# Fitting a nanobody to a helical face of acylphosphatase

This site on acylphosphatase mixes small nonpolar side chains with glutamines and charged residues. A binder must cover the nonpolar surface while compensating any polar group that it separates from water. All structures and binding effects here come from computation rather than experiment.

Target: MPTARFIVGGRVQGVCYRASAREQALALGVAGHAVNRRDGSVEVLACGEPAALDALERWLRQGPPAARVDTLSREDLPEQDLHGFHTA

Starting nanobody: EVQVVESGGGLVQPGGSLRLSCAASGFPSGSIILSYGWYRQAPGNQHERVAIIFDTGSTSYPDSVKGRFTISRDNAKNTGYLQMNSLKSEDTAVYYCATIILEPGIPQGVYWGQGTQVTVSS

Computed backbone of the complex, before any changes:
Amino acid sequence: MPTARFIVGGRVQGVCYRASAREQALALGVAGHAVNRRDGSVEVLACGEPAALDALERWLRQGPPAARVDTLSREDLPEQDLHGFHTA
Amino acid sequence: EVQVVESGGGLVQPGGSLRLSCAASGFPSGSIILSYGWYRQAPGNQHERVAIIFDTGSTSYPDSVKGRFTISRDNAKNTGYLQMNSLKSEDTAVYYCATIILEPGIPQGVYWGQGTQVTVSS
């Protein structure tokens, strides 16, 4: 399955960003994870159909209401076979 | 208020067929339904995705239903469909529709229906 890593910067920790990202991912059939990084950013690893990854990216730029997304980067990775979407 | 309503569930014998419908409404003009997804949950199990269709027409199915289930959408009616053929007792579950909707001026939303029961039994 196509796979991408996103790094999301801004006020994105402590605002339900990871939980909201999981809700979007599950509805899009995307596997992977959303993990808080020590620098205050959130890493999102996403494995799914190209249209699903593009839709997830669109949401990641917005985030939930309490979040402020200042930056988002995307790195396409080699295809992976992941199951479930986890938060940490 | 956006609403998603499933219909078409019921009791069917093994080998039978059912067609589920997922009707979306209550969103403003100019909205785009990005995807319809069908999910199922049997007692004691986690949700399993069984089909998804995007506004591009792209579809995806897990191996457990490939060749038996077909997802489609009618954009004029804002409705997604799941045709389920060659049903097995293992397909018994509550089936949920989820939609992803792009509404003008707000972040894209995820909307779930309440579920429709499918029972495959002799």

Every replacement is in the binder, whose variable loops are CDR1, CDR2 and CDR3; numbering is sequential along each chain. Each variant is built from and compared with the incumbent, the best design so far, and is carried forward only if it ranks higher.

## S to R at position 60

S60 in CDR2 hydrogen-bonds to target E49. Does a positive charge suit this position?

Prediction: Arginine is expected to reduce affinity. No reliable bound arrangement emerges; the long side chain may fit poorly despite its complementary charge.

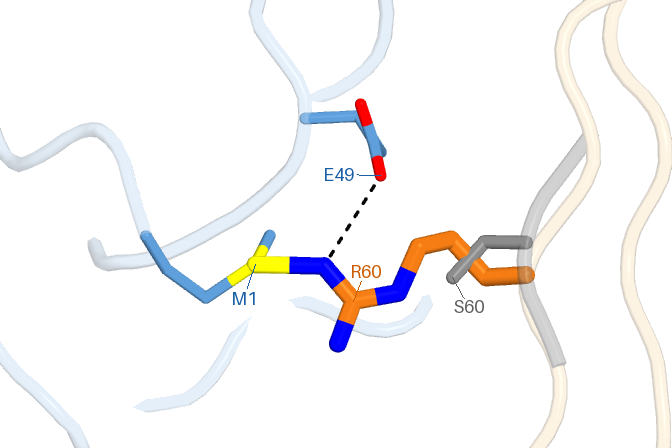
S (gray) to R (orange) at position 60, with target M1 and E49 (blue). The close-ups each come from a single predicted structure, whose polar contacts are dashed; the text counts only contacts that most of the models share.

## I to T at position 32, I to V at position 100

I32 in CDR1 has no consistent target contact, while I100 in CDR3 rests against target A27 and L28. What happens when both shrink?

Prediction: Predicted affinity is much lower. The binder's placement is uncertain, and neither replacement can be blamed alone.

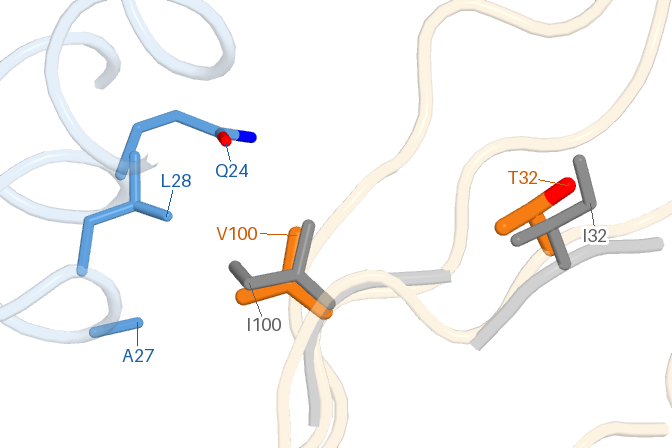
Replacements T32 and V100, overlaid on the incumbent's pose, with target Q24, A27 and L28.

## V to L at position 110

V110 in CDR3 contacts target Q24 and A27. How does a longer hydrocarbon fare?

Prediction: The predicted effect is neutral, so valine stays. L110 meets target E23 and A27, and binder R49 reaches target G29. Binder Q108 loses its backbone hydrogen bond to target Q24 and its contact with target W59, perhaps cancelling the gains.

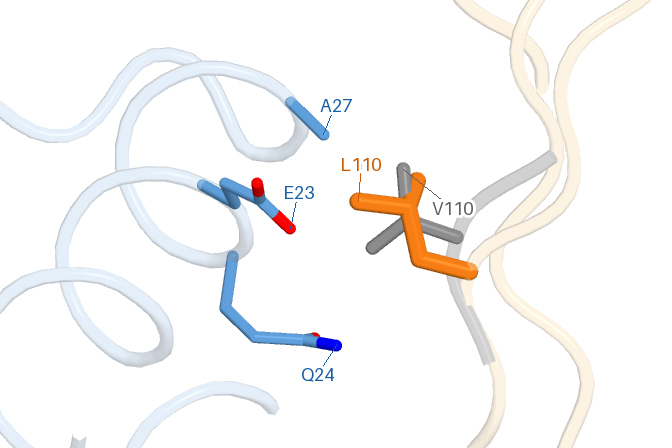
V to L at position 110, with target E23, Q24 and A27.

## A to E at position 98

A98 in CDR3 grazes target A27. What does glutamate do here?

Prediction: It is predicted to impair binding severely. The complex is unsettled, plausibly because a larger, charged group faces nonpolar surface.

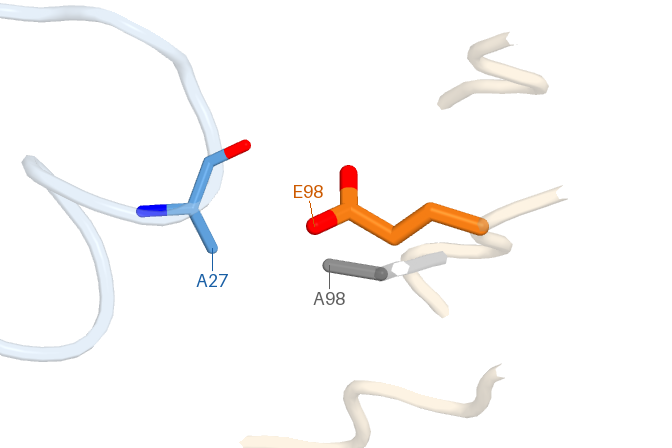
A to E at position 98, with target A27.

## I to M at position 52, V to N at position 110

I52 in CDR2 touches target L28, and V110 touches target Q24 and A27. What follows from making one flexible and the other polar?

Prediction: This is a far poorer predicted binder, with no dependable placement. Either replacement could disturb nonpolar packing.

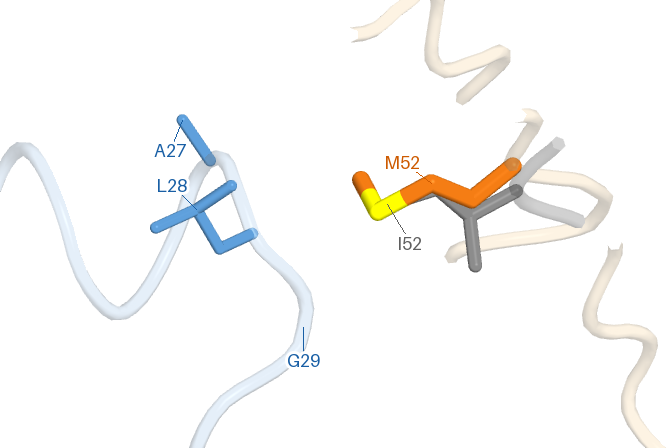
I to M at position 52, with target A27, L28 and G29.

## L to I at position 34, I to W at position 100

L34 in CDR1 skims target R58, and I100 contacts target A27 and L28. How do an isomer and a large ring fare together?

Prediction: The pair is expected to enhance affinity and enters the incumbent. W100 hydrogen-bonds to target Q24 and covers target L28 and A55; I34 brushes target L28, A51 and A55. These contacts may outweigh binder F54 leaving target A51 and binder S60 leaving target E49, but neither replacement earns separate credit.

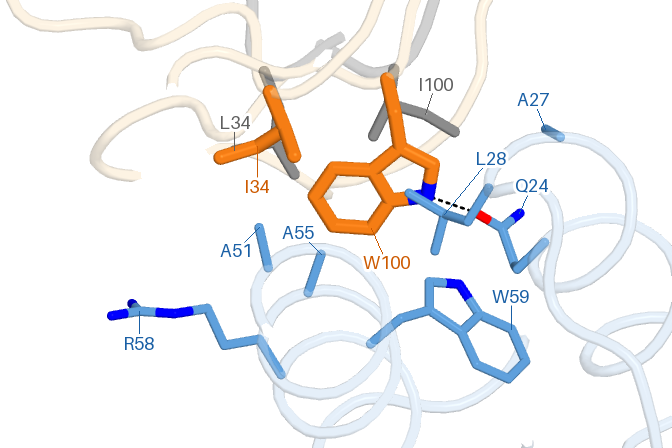
Replacements I34 and W100, with target Q24, A27, L28, A51, A55, R58 and W59.

## W to V at position 100

W100 engages target Q24, L28 and A55. What if a small branched side chain takes its place?

Prediction: Predicted affinity is higher, and the incumbent now carries I34 and V100. Valine sits against target A27 and L28. Binder F54 and S60 return to target A51 and E49, and binder Q108 gains a backbone hydrogen bond to target Q24, suggesting that less bulk lets other residues settle. The earlier loss with V100 may therefore reflect T32 or the absence of I34.

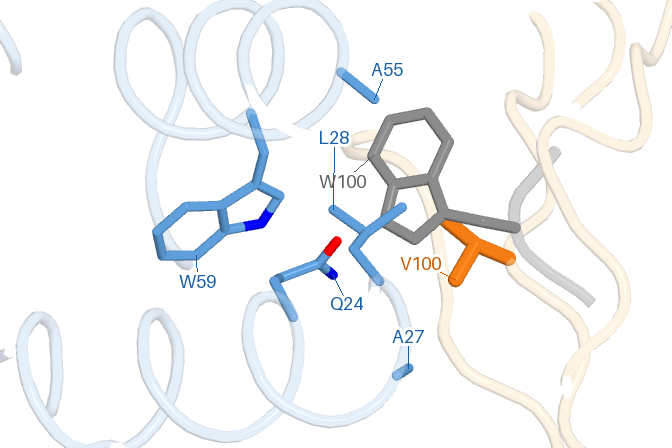
W to V at position 100, with target Q24, A27, L28, A55 and W59.

## S to G at position 60

S60 lies against target E49. Does removing its side chain matter?

Prediction: Predicted affinity is about the same, and serine stays. G60 only grazes target E49, while binder framework residue Y39 adds a hydrogen bond to the target G29 backbone. The serine contact seems dispensable.

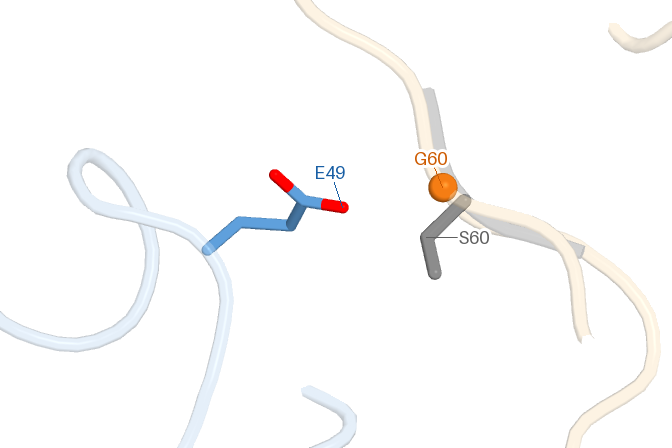
S to G at position 60, with target E49.

## S to H at position 60, G to Y at position 109

S60 contacts target E49, and G109 in CDR3 skims target Q24. What do rings at both positions bring?

Prediction: The predicted effect is strongly negative. Each ring only brushes the same target residue as before, so the contacts leave the size of the loss unexplained.

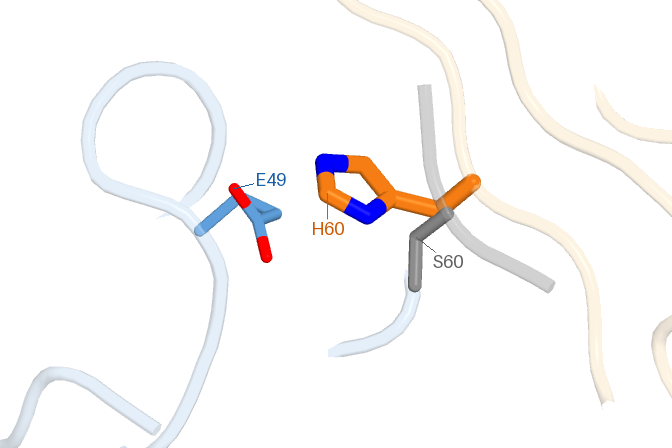
S to H at position 60, with target E49.

## S to K at position 60, V to S at position 110

S60 meets target E49, and V110 meets target Q24 and A27. How do a cation and a small hydroxyl combine?

Prediction: The variant is a poorer predicted binder. K60 forms a salt bridge with target E49 and touches target M1, and binder W112 reaches target A27. S110, however, scarcely meets target E23, Q24 and A27. Lost packing may outweigh the ion pair, though lysine could also cost something.

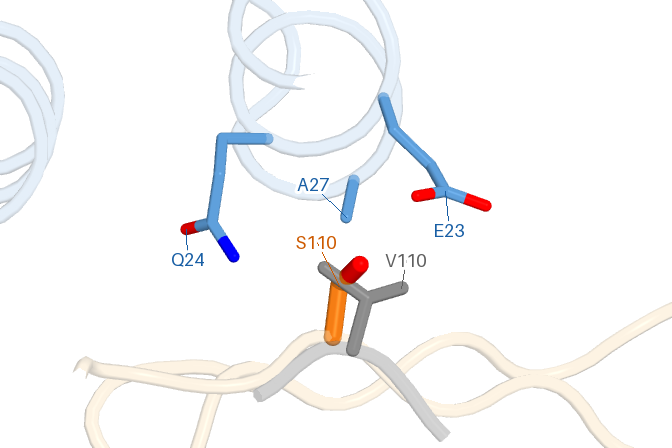
V to S at position 110, with target E23, Q24 and A27.

## Q to E at position 108

Q108 in CDR3 hydrogen-bonds to target Q24 through both backbone and side chain, bonds to the target A55 backbone, and rests on target W59. How does an acid compare with this amide?

Prediction: It is expected to reduce affinity sharply. E108 keeps its backbone bond to target Q24 and forms a salt bridge with target R58, but loses the other contacts. A likely reason is that a carboxylate cannot donate hydrogen bonds.

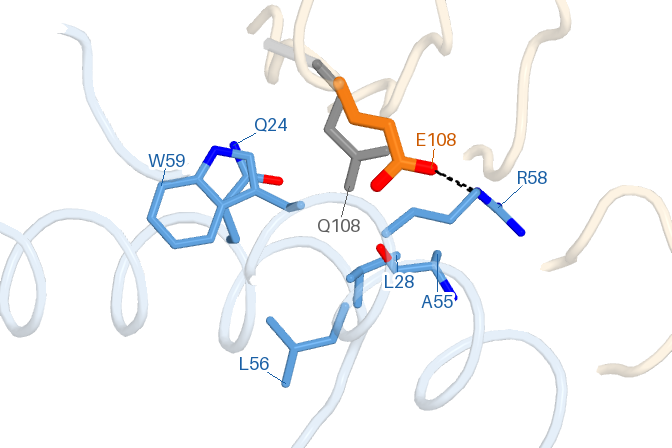
Q to E at position 108, with target Q24, L28, A55, L56, R58 and W59.

## S to T at position 60, Q to P at position 108

S60 touches target E49, while Q108 links target Q24, A55 and W59. What do threonine and proline change?

Prediction: Predicted affinity is far lower. T60 retains the contact with target E49, and P108 leans on target R58 and W59 without hydrogen bonding. The missing bonds are a possible cause.

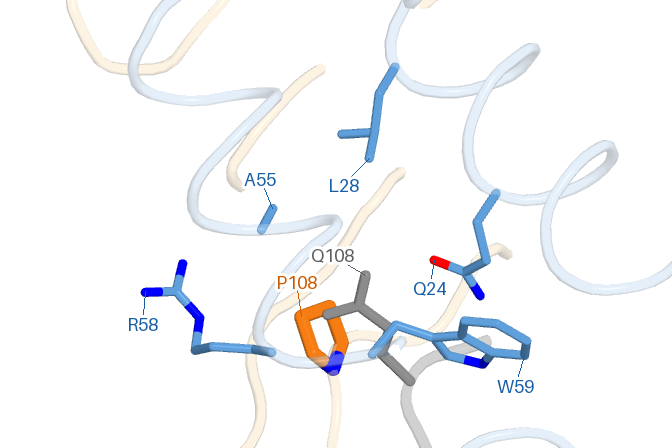
Q to P at position 108, with target Q24, L28, A55, R58 and W59.

## V to T at position 100

V100 covers target A27 and L28. What does exchanging a methyl for a hydroxyl do?

Prediction: The exchange is predicted to impair binding. T100 keeps target L28 but loses target A27. Since the shapes are similar, polarity is the likely cost.

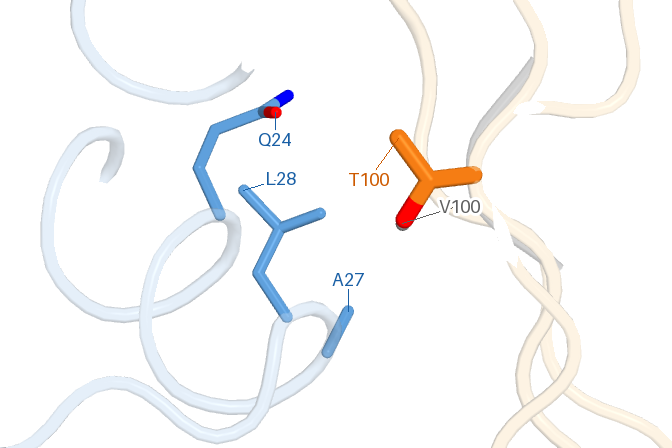
V to T at position 100, with target Q24, A27 and L28.

## F to H at position 54, L to Y at position 102

F54 in CDR2 spans target E49, A51 and A52, and L102 in CDR3 touches target R58. How do polar rings fare?

Prediction: The predicted effect is large and negative. Without a trustworthy bound structure, the cause cannot be traced to either replacement.

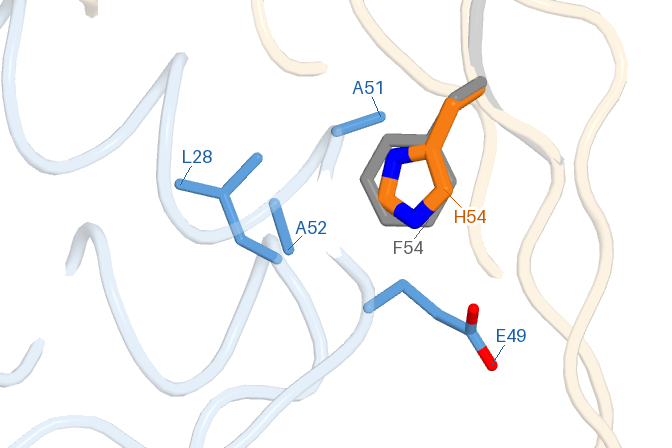
F to H at position 54, overlaid on the incumbent's pose, with target L28, E49, A51 and A52.

## Q to P at position 108

Q108 engages target Q24, A55 and W59. What does proline do alone?

Prediction: It makes a much poorer predicted binder. The model retains a backbone bond to target Q24, and binder P107 and P108 both touch target W59, but the amide's bonds are gone. Their loss, perhaps with backbone strain, probably explains the result.

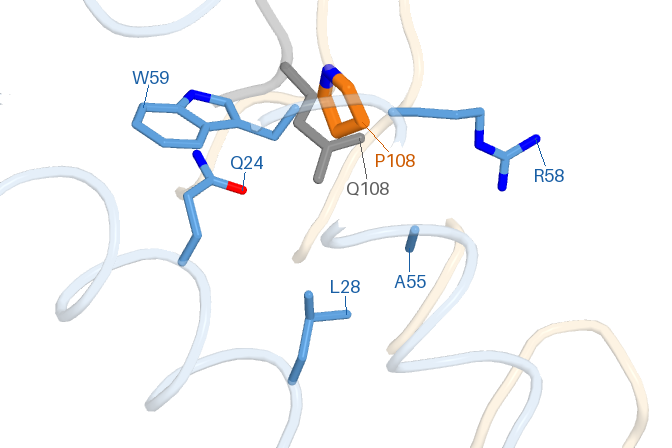
Q to P at position 108, with target Q24, L28, A55, R58 and W59.

## G to T at position 109

G109 lightly touches target Q24. What does a small branched side chain do here?

Prediction: Threonine is predicted to improve binding and joins the incumbent. It still only grazes target Q24, but binder V110 now also reaches target E23. T109 may act by steadying the loop.

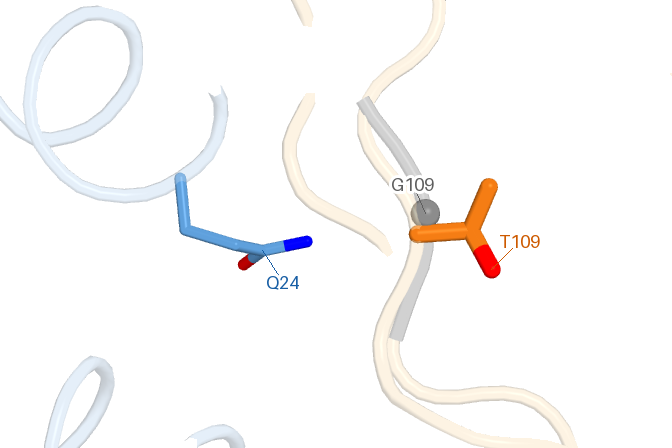
G to T at position 109, with target Q24.

## S to R at position 35

S35 in CDR1 brushes target A27 and L28. How does arginine fare?

Prediction: It is expected to reduce affinity greatly. No clear binding geometry emerges; bulk and charge probably suit this nonpolar patch poorly.

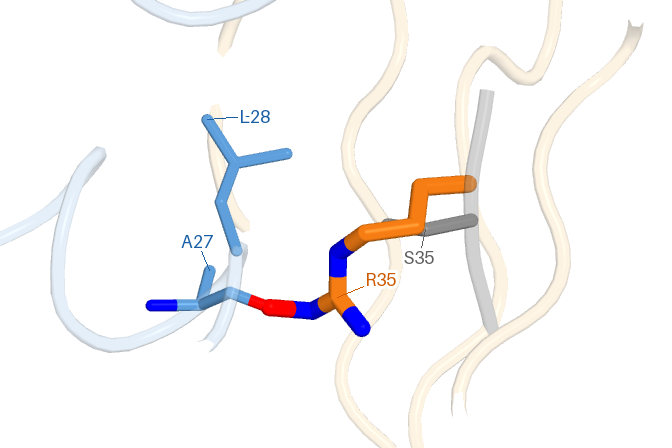
S to R at position 35, with target A27 and L28.

## V to K at position 110

V110 now contacts target E23, Q24 and A27. What does a positive charge near that glutamate do?

Prediction: Predicted affinity is much lower, and the binder's position is uncertain. Compact nonpolar packing may matter more here than a possible salt bridge.

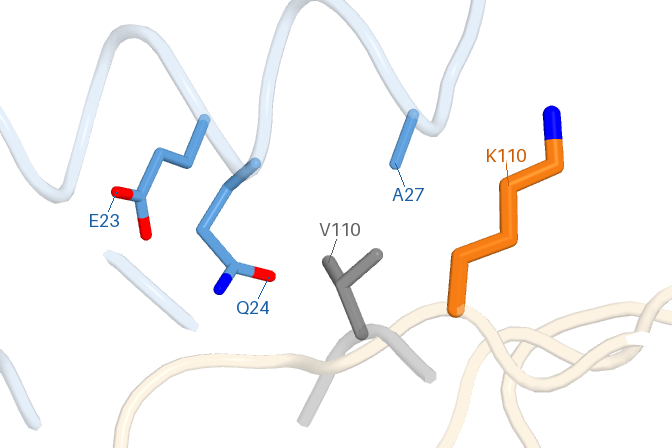
V to K at position 110, with target E23, Q24 and A27.

## The resulting design

The best design carries I34, V100 and T109. It is a far better predicted binder than the start, with a confidently modelled interface.

Final nanobody: EVQVVESGGGLVQPGGSLRLSCAASGFPSGSIIISYGWYRQAPGNQHERVAIIFDTGSTSYPDSVKGRFTISRDNAKNTGYLQMNSLKSEDTAVYYCATVILEPGIPQTVYWGQGTQVTVSS

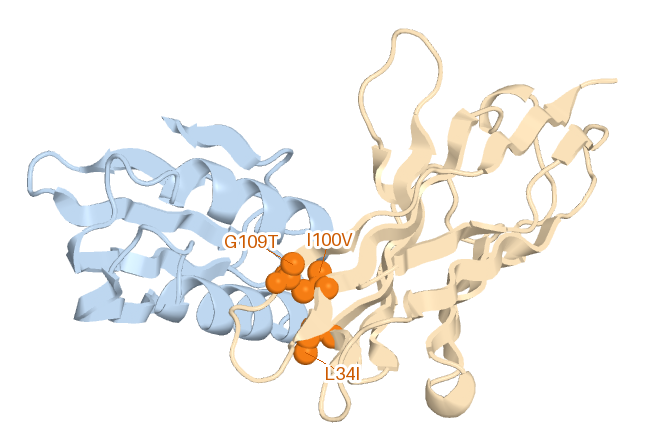
The final complex, with the target pale blue, the binder pale orange and side chains that differ from the start as orange spheres.

## What this target wants

The predictions favor nonpolar cover over target A27 and L28, supplied by binder I52, F54, V100 and V110. Around it, binder Y39 hydrogen-bonds to the backbone of target L26 and A27, while binder L102 and P107 rest against target R58 and Q62, respectively.

Binder position 108 favors glutamine, which hydrogen-bonds to target Q24, R58 and the A55 backbone while lying against target W59. Threonine is preferred to glycine at binder position 109, and position 60 accepts small residues such as serine or glycine.

The predictions disfavor large charged side chains at binder positions 35, 98 and 110, a hydroxyl at 100, and loss of the amide at 108. No variant that adds a charge improves predicted affinity, even when a salt bridge forms.